User: The target is a TetR family transcriptional regulator from Actinomycetota.

Target sequence: MLSVVPSTIRPRSTTPSPRRSGPTSRRVGLQPTDVVDAALAIVSADGADALSMRRLAADLGVTTTTIYWHVGNREQLVVAVVERMAERLGRAAVTGREPQQRVHSAAVNIWRSASRHRNVTALASSIGATTLLELPLEVALLAELEQAGVRGAAARDALATVLACVAGFLVTAWRPPEERPDGLRPSQIWATVDDPRIPRATVRAVSGSVDLDRLAERALLAVVVEHLGATAERKGGGR

Starting minibinder: SEKAREFDEALALFREFLAALLKSGSLDSPEVRKAFADFAKALYSFKKKYPPDSDYYSEMIPYLDYFNRQLERFFEN

Computed backbone of the complex, before any changes:
């Protein structure tokens, strides 16, 4: 149970300051964040297995000893990479003037994080830190829900529904055709439909590809509208 | 294959959970709680039987596991 309570990676919050004074003073211009950012780039592009102390040193033009001075061992580096990505995700702007627009913007940020950073998500999962990775965006969504008057159990339900919706889009949208037992795509089946209740243009549209980002963002809007509307109807929860 | 079928069964349970949650609107619903438990059990069984490798399933499991862990806190006894 590496849940929030033990946070047995807890030494992560005690990132040693001494490293900065040692290696940094002998390597003008190389910052601890430069090392972690280079590692994040490797993971993002090539996956966790591509990250090694030797590759990182080679990419930065330094020795592996220098890398160890900045970040410690590989396990400590991995924690730092996840924390760095969480920090970047936490900078995502929430936009919109109206509460509904802002809540939707915060929910869309969760979708974009999950859909764009699969390699870092896999890395975080490998060390039991996926909650850490997304926590800043979940907190931002809860803050916007609070501003919209959605709190307590209602905010919990809204957050859970957003997370479930995001997961549903990610899992169902990414199945490659070669992994399907029958080898048929839904589009091939739809191409045979000839029903007079449905215009041919509609059948062609259904048979074609979809803009997954657009659909996910629209589905999340519907979730947001429903949960904000439900709270307004209660009258007692209108903060 | 058997792996593909078992993964699809876990996905079907996830879809049932999502449908129950959307219909009820509440994590307190016994139907939602049971559907989540069924999904979580199926995901755990799949992960235990099929360790990660370099296929489609290994790319998807971290997302399902992430969301499962985010949601499970709402269903702890």
């Amino acid at each position: 149970m590496l849940s929030v309570v033990p946070s047995t990676i807890r030494p992560r919050s005690t990132t040693p300051s001494p490293r900065r004074s040692g290696p940094t003073s002998r390597r003008v211009g190389l910052q601890p964040t430069d090392v972690v950012d280079a590692a994040l780039a490797i993971v993002s592009a090539d996956g966790a297995d591509a990250l090694s102390m030797r590759r990182l040193a080679a990419d930065l033009g330094v020795t592996t000893t220098t890398i160890y001075w900045h970040v410690g061992n590989r396990e400590q580096l991995v924690v730092a990479v996840v924390e760095r990505m969480a920090e970047r995700l936490g900078r995502a702007a929430v936009t919109g003037r109206e509460p509904q627009q802002r809540v939707h913007s915060a929910a869309v940020n969760i979708w974009r994080s999950a859909s764009r950073h699969r390699n870092v998500t896999a890395l975080a999962s490998s060390i039991g830190a996926t909650t850490l990775l997304e926590l800043p965006l979940e907190v931002a969504l809860l803050a916007e829900l609070e501003q919209a008057g959605v709190r307590g159990a209602a905010a919990r339900d809204a957050l859970a529904t957003v997370l479930a919706c995001v997961a549903g889009f990610l899992v169902t949208a990414w199945r490659p055709p070669e992994e399907r037992p029958d080898g048929l795509r839904p589009s091939q089946i739809w191409a045979t439909v000839d029903d007079p209740r449905i215009p041919r243009a509609t059948v062609r549209a259904v048979s074609g590809s979809v803009d997954l980002d657009r659909l996910a963002e629209r589905a999340l809007l519907a979730v947001v509208v429903e949960h904000l509307g439900a709270t307004a109807e209660r009258k007692g929860g209108g903060r | 294959s058997e792996k593909a079928r078992e993964f699809d069964e876990a996905l079907a349970l996830f879809r049932e959970f999502l449908a129950a949650l959307l219909k009820s609107g509440s994590l307190d619903s016994p139907e939602v709680r049971k559907a989540f438990a069924d999904f979580a059990k199926a995901l755990y069984s799949f992960k235990k039987k099929y360790p990660p490798d370099s296929d489609y399933y290994s790319e998807m499991i971290p997302y399902l596991d992430y969301f499962n862990r985010q949601l499970e806190r709402f269903f702890e006894n």

All structures and outcomes here are computed predictions, and none has been tested experimentally.

After the binder's L64R mutation, does binding to the target go down?

Expert: Yes, it is predicted to go down. L64, on the binder's third helix, rests against target V171, and the mutant has no reliable placement on the target. A charged arginine probably suits this nonpolar spot poorly. The starting design stays.

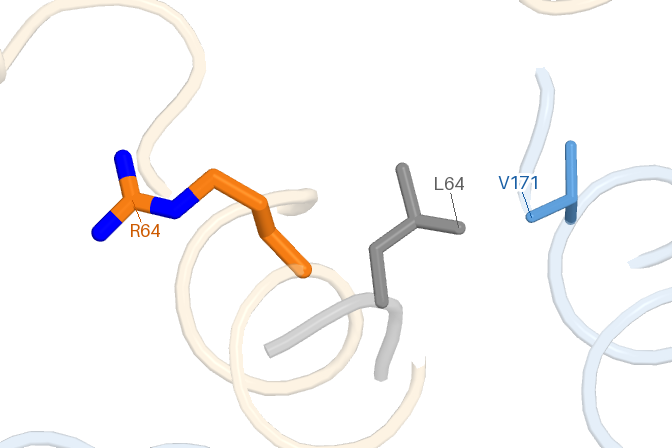
L64R beside target V171, with the old side chain gray, the new one orange and target residues blue. Each close-up shows one of several predicted models, with close polar atoms joined by dashes; only those that persist from model to model count as bonds in the text.

User: How would binding shift if the binder took on D28E?

Expert: It is expected to weaken. Binder D28 lies in a loop and forms a salt bridge with target R156. Glutamate keeps the charge, yet the modelled complex becomes uncertain. Its extra length may be awkward in this design, but the contacts give no clear cause. D28 stays.

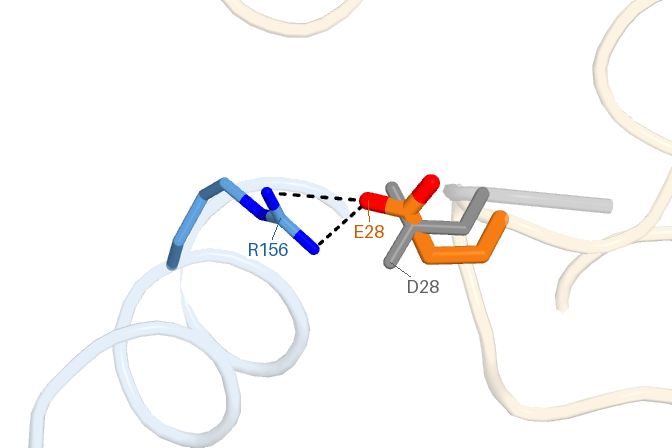
D28E with target R156.

User: Should Y56R be considered a gain-of-binding mutant?

Expert: No, predicted binding is about neutral. On the binder's third helix, Y56 lies against target W174, R175, P176 and E179. Arginine keeps W174 and P176 and reaches P177, while binder Y57 picks up P176 and binder R15 comes near the like-charged target R175. Gains and losses may cancel, and the mutation is not adopted.

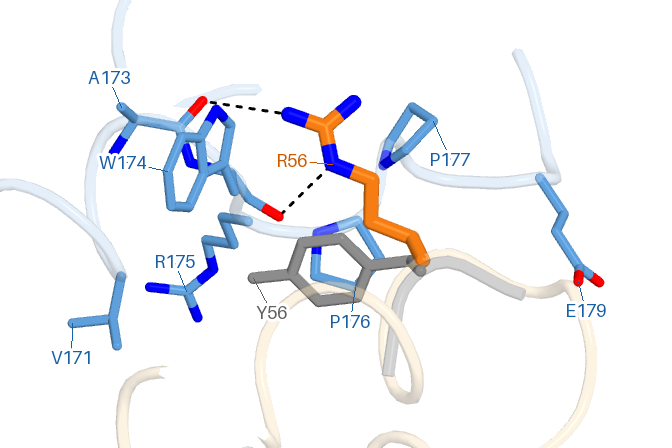
Y56R with target V171, W174, R175, P176, P177 and E179.

User: Give me a call on L27W: keep, cut, or indifferent?

Expert: Cut; predicted binding worsens. In the binder's loop, L27 leans on target R156 and A160, and its backbone hydrogen-bonds to target D157. With tryptophan, no dependable binding mode emerges. The large ring may not fit so close to the target helix.

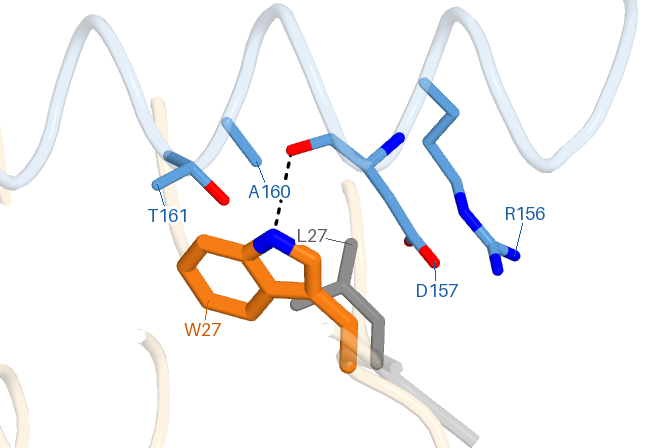
L27W with target R156, D157, A160 and T161.

User: Is L21A bad news for binding?

Expert: Yes, the prediction is bad news. L21, on the binder's first helix, sits against target T161, and the alanine mutant cannot be placed with confidence. Shortening the side chain probably removes useful packing and could also loosen the binder's own core. L21 stays.

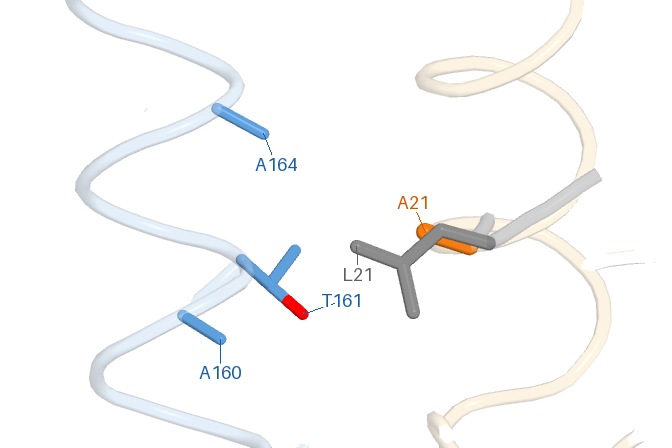
L21A with target A160, T161 and A164.

User: Does Y66L weaken the interaction with the target?

Expert: No, the predicted interaction tightens. Y66, on the binder's third helix, contacts target T130 and E134 and hydrogen-bonds to E138. Leucine keeps only E134. Nearby, binder D65 gains a hydrogen bond to target S125, while binder Y63 loses one to the backbone of target R118. The helix may settle better without the tyrosine, whose hydroxyl appears dispensable. This mutant becomes the best design so far.

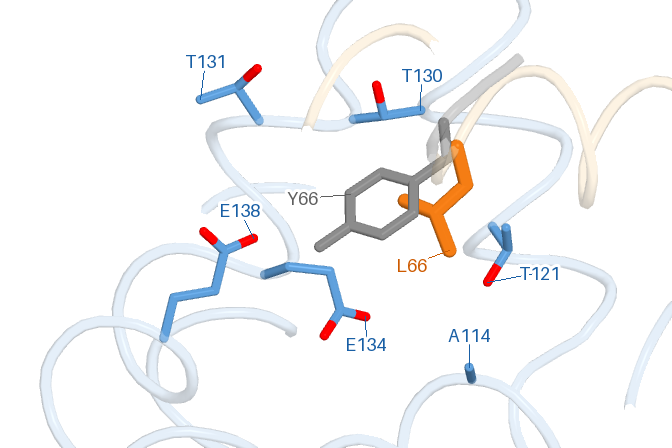
Y66L with target T121, T130, T131, E134 and E138.

User: After E59P, does binding go down?

Expert: Yes, it goes down in the prediction. E59, on the binder's third helix, has no persistent contact with the target. Proline adds one with target W174, but it lacks the backbone NH that helices use for hydrogen bonding, so distortion may outweigh that gain. E59 stays.

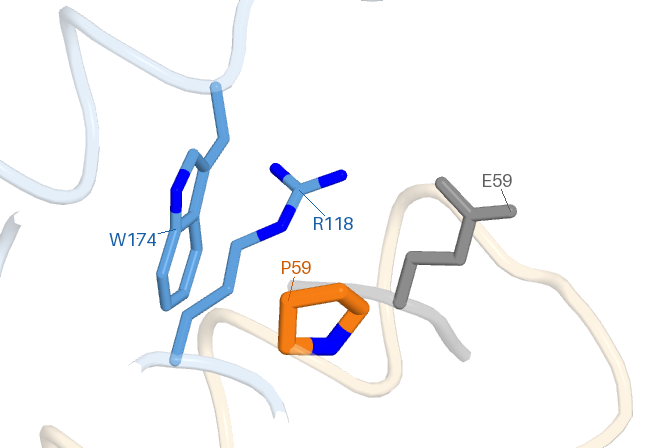
E59P with target R118 and W174.

User: How would binding shift with L27Y+D65V+L71F?

Expert: It is predicted to weaken sharply. Beforehand, binder L27 contacts target R156, D157 and A160, binder D65 hydrogen-bonds to target S125, and binder L71 meets target A160. The mutant has no trustworthy docked arrangement. Valine cannot make the side-chain hydrogen bond, and tyrosine may crowd the loop as tryptophan seemed to, but no single mutation can be blamed. All three are dropped.

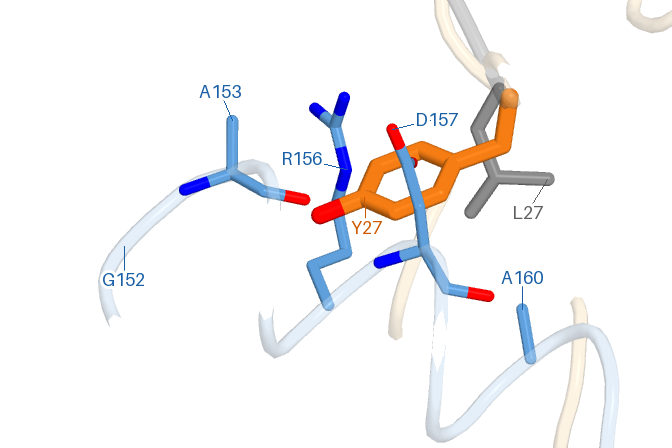
L27Y, overlaid on the earlier design's pose, with target A153, R156, D157 and A160.

User: Should L22I be considered a gain-of-binding mutant?

Expert: No, it loses a great deal of predicted binding. L22, on the binder's first helix, only grazes target T161, yet isoleucine leaves the complex poorly defined. That faint contact does not explain the loss. Isoleucine branches closer to the backbone and might disturb the binder's own packing. L22 stays.

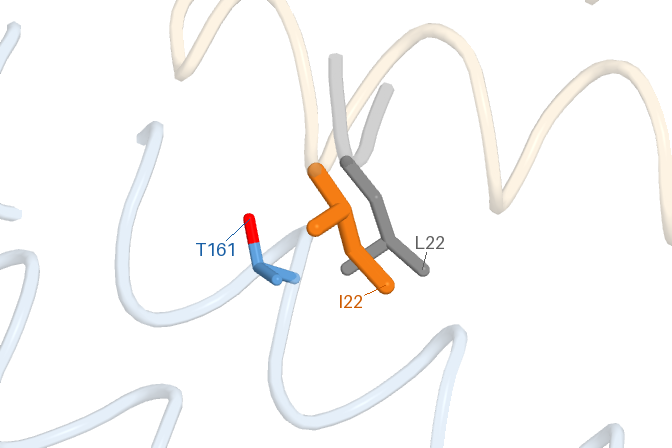
L22I with target T161.

User: What is the call on R69Q: keep, cut, or indifferent?

Expert: Keep; predicted binding improves. R69, on the binder's third helix, just brushes target T130 and T131. Glutamine hydrogen-bonds to the backbone of target S125 and T130 and to the T130 side chain, and it lies against G128. Binder D65 and Q70 also gain contacts with target T130. The shorter amide, which can both donate and accept hydrogen bonds, seems well matched to this polar patch. The best design so far now carries Y66L+R69Q.

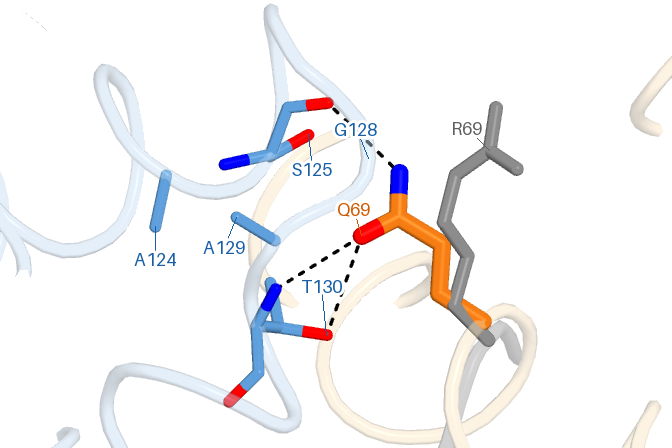
R69Q with target A124, S125, G128, A129 and T130.

User: Is Y63I+L66F+Q70L bad news for binding?

Expert: No, the prediction is good news. All three lie on the binder's third helix. I63 gives up the tyrosine's hydrogen bond and packing with target R118, keeps L170 and adds W174. F66 extends beyond target E134 to T121, S125, T130 and L133. L70 loses the glutamine's hydrogen bond to target E138 and its contact with T131, and now lies against T130, E134 and L163.

Elsewhere, binder F14 and F17 gain target A164, and binder F67 gains target A114. Binder P62 leaves target T121 and S125, and binder D65 loses its backbone bond to target T130. Broader nonpolar packing plausibly outweighs the lost bonds, though the credit belongs to the set. All three join the best design so far.

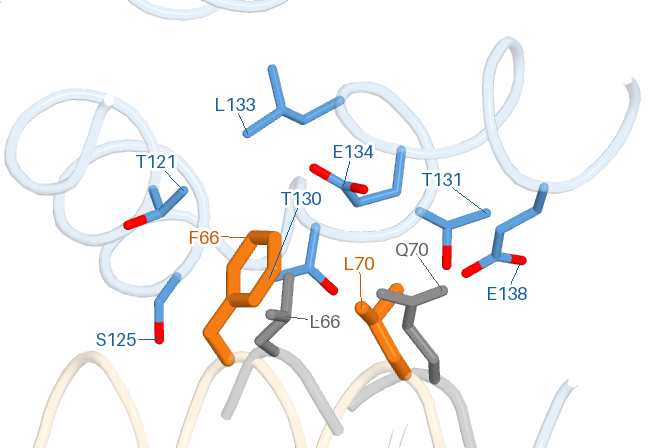
L66F and Q70L with target T121, S125, T130, L133, E134 and E138.

User: Does L27T weaken the interaction?

Expert: No, the modelled interaction tightens greatly. Threonine keeps the binder loop's backbone bond to target D157 and replaces leucine's packing on R156 and A160 with hydrogen bonds to R156 and D157. A small hydroxyl-bearing side chain probably suits these charged neighbors better than leucine or a bulky ring.

Binder F66, L71 and F74 also gain target A124, A164 and L163, respectively, and binder R33 is no longer close to the like-charged target R156. This is the new best design so far.

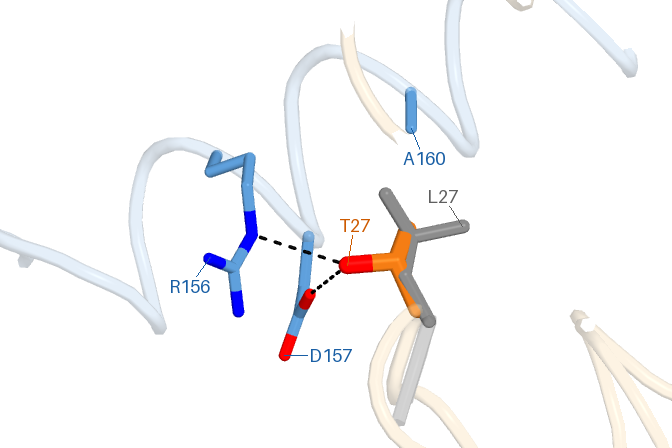
L27T with target R156, D157 and A160.

User: After L71F alone, does binding go down?

Expert: No, predicted binding stays about level. On the binder's third helix, L71 touches target A160, L163 and A164, and phenylalanine keeps the latter two. The binder's first helix rearranges its contacts: F14 trades target A164 and G168 for V171, F17 loses A164, L18 gains A167 and L21 gains A160. The ring seems to be accommodated without net benefit, so L71 stays.

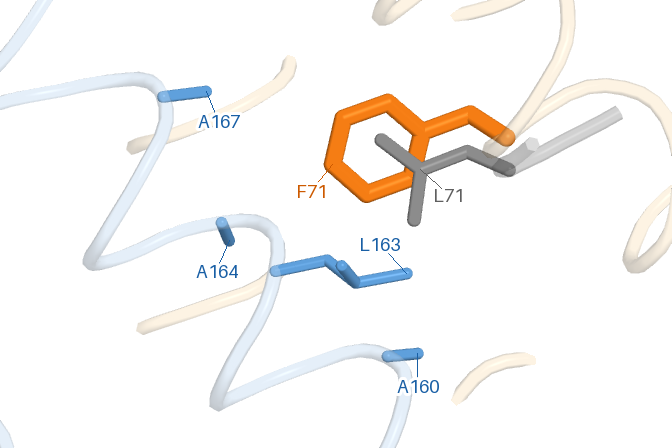
L71F with target A160, L163, A164 and A167.

User: How would binding shift if the best design so far took on D28E?

Expert: It is expected to shift very little. Glutamate preserves the salt bridge to target R156 and adds packing against it. The same mutation hurt the starting design, so the improved interface may be more forgiving of the extra length. D28 is retained.

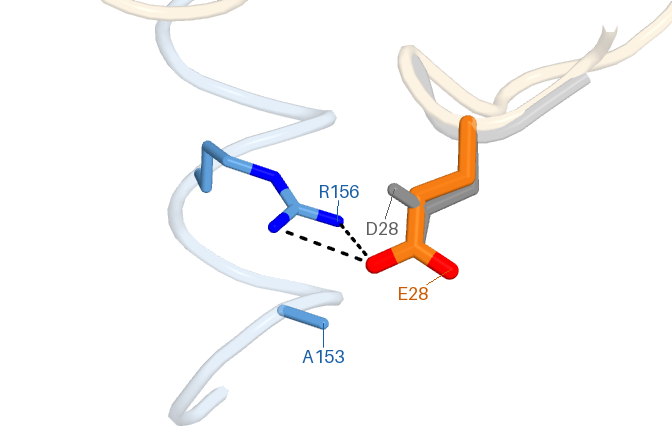
D28E with target A153 and R156.

User: Should F74L be considered a gain-of-binding mutant?

Expert: No, computed binding is roughly neutral. Near the end of the binder's third helix, F74 covers target R156, L159, A160 and L163. Leucine keeps all but L163, while binder L21 gains target A160 and binder L71 loses target A164. An aromatic ring appears unnecessary here, but with no clear gain, F74 stays.

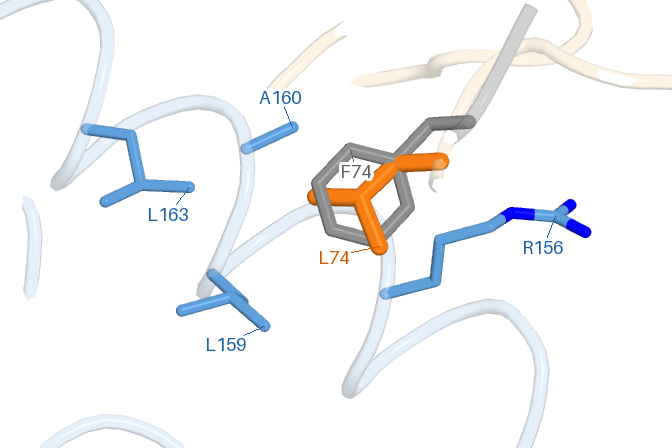
F74L with target R156, L159, A160 and L163.

User: Give me a call on S26Y: keep, cut, or indifferent?

Expert: Cut; predicted binding worsens severely. S26, in the binder's loop, makes only glancing contact with target D157, and the tyrosine mutant finds no convincing position on the target. The ring may crowd the target or reshape the loop that holds binder T27.

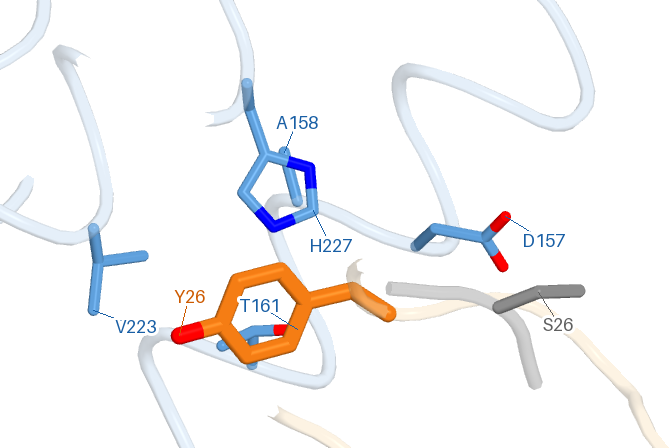
S26Y, overlaid on the earlier design's pose, with target D157, A158, T161, V223 and H227.

User: Is S26D bad news for binding?

Expert: No, the prediction is neither good nor bad. Aspartate puts a negative charge near target D157, while binder T27 gains packing on that residue and binder I63 gains target R118. These may offset the repulsion. Compared with tyrosine, this suggests that bulk matters more than charge at this position. S26 stays.

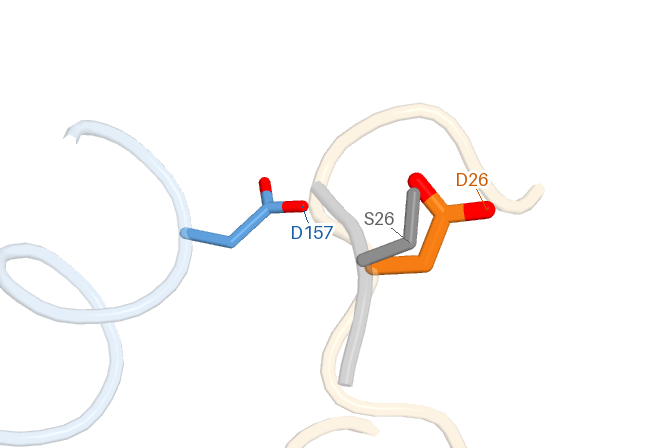
S26D with target D157.

User: Which design is best overall?

Expert: The one carrying L27T+Y63I+Y66F+R69Q+Q70L relative to the start. Its predicted binding is far better, and its interface is modelled with confidence.

Final sequence: SEKAREFDEALALFREFLAALLKSGSTDSPEVRKAFADFAKALYSFKKKYPPDSDYYSEMIPILDFFNQLLERFFEN

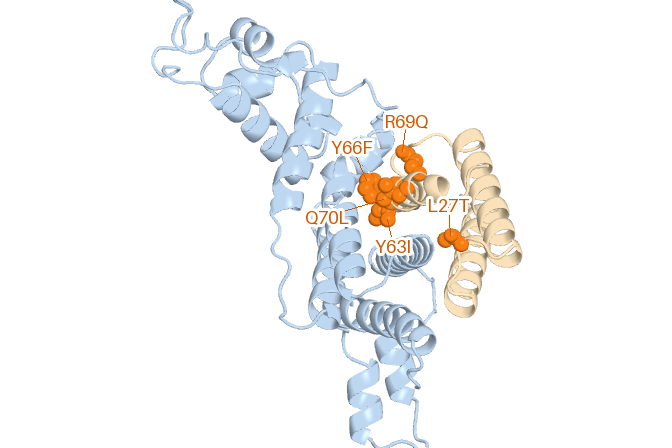
The whole final complex, with the target pale blue, the binder pale orange and side chains that differ from the start as orange spheres.

User: What does this target want from a binder?

Expert: The predictions favor a broad nonpolar face with short polar side chains at its edges. Binder L11, F14, F17, L18 and L21 from the first helix, together with M60, I63, L64, F67, L70, L71 and F74 from the third, cover the target's largely hydrophobic stretch from L159 to W174. Binder F66 extends that packing to target T121, L133 and E134, although it, I63 and L70 are supported only as a set. Leucine and phenylalanine fare about equally at binder positions 71 and 74 in the improved design.

At one edge, the predictions favor threonine at binder position 27, hydrogen-bonding to target R156 and D157, with an acidic residue at 28 to pair with R156. At another, they favor glutamine at 69 to bond with target S125 and T130. Binder D65 also bonds to target S125, and binder R73 pairs with target E138.

They disfavor bulky rings at binder positions 26 and 27, arginine at 64, proline at 59, alanine at 21 and isoleucine at 22, even though that last position hardly meets the target.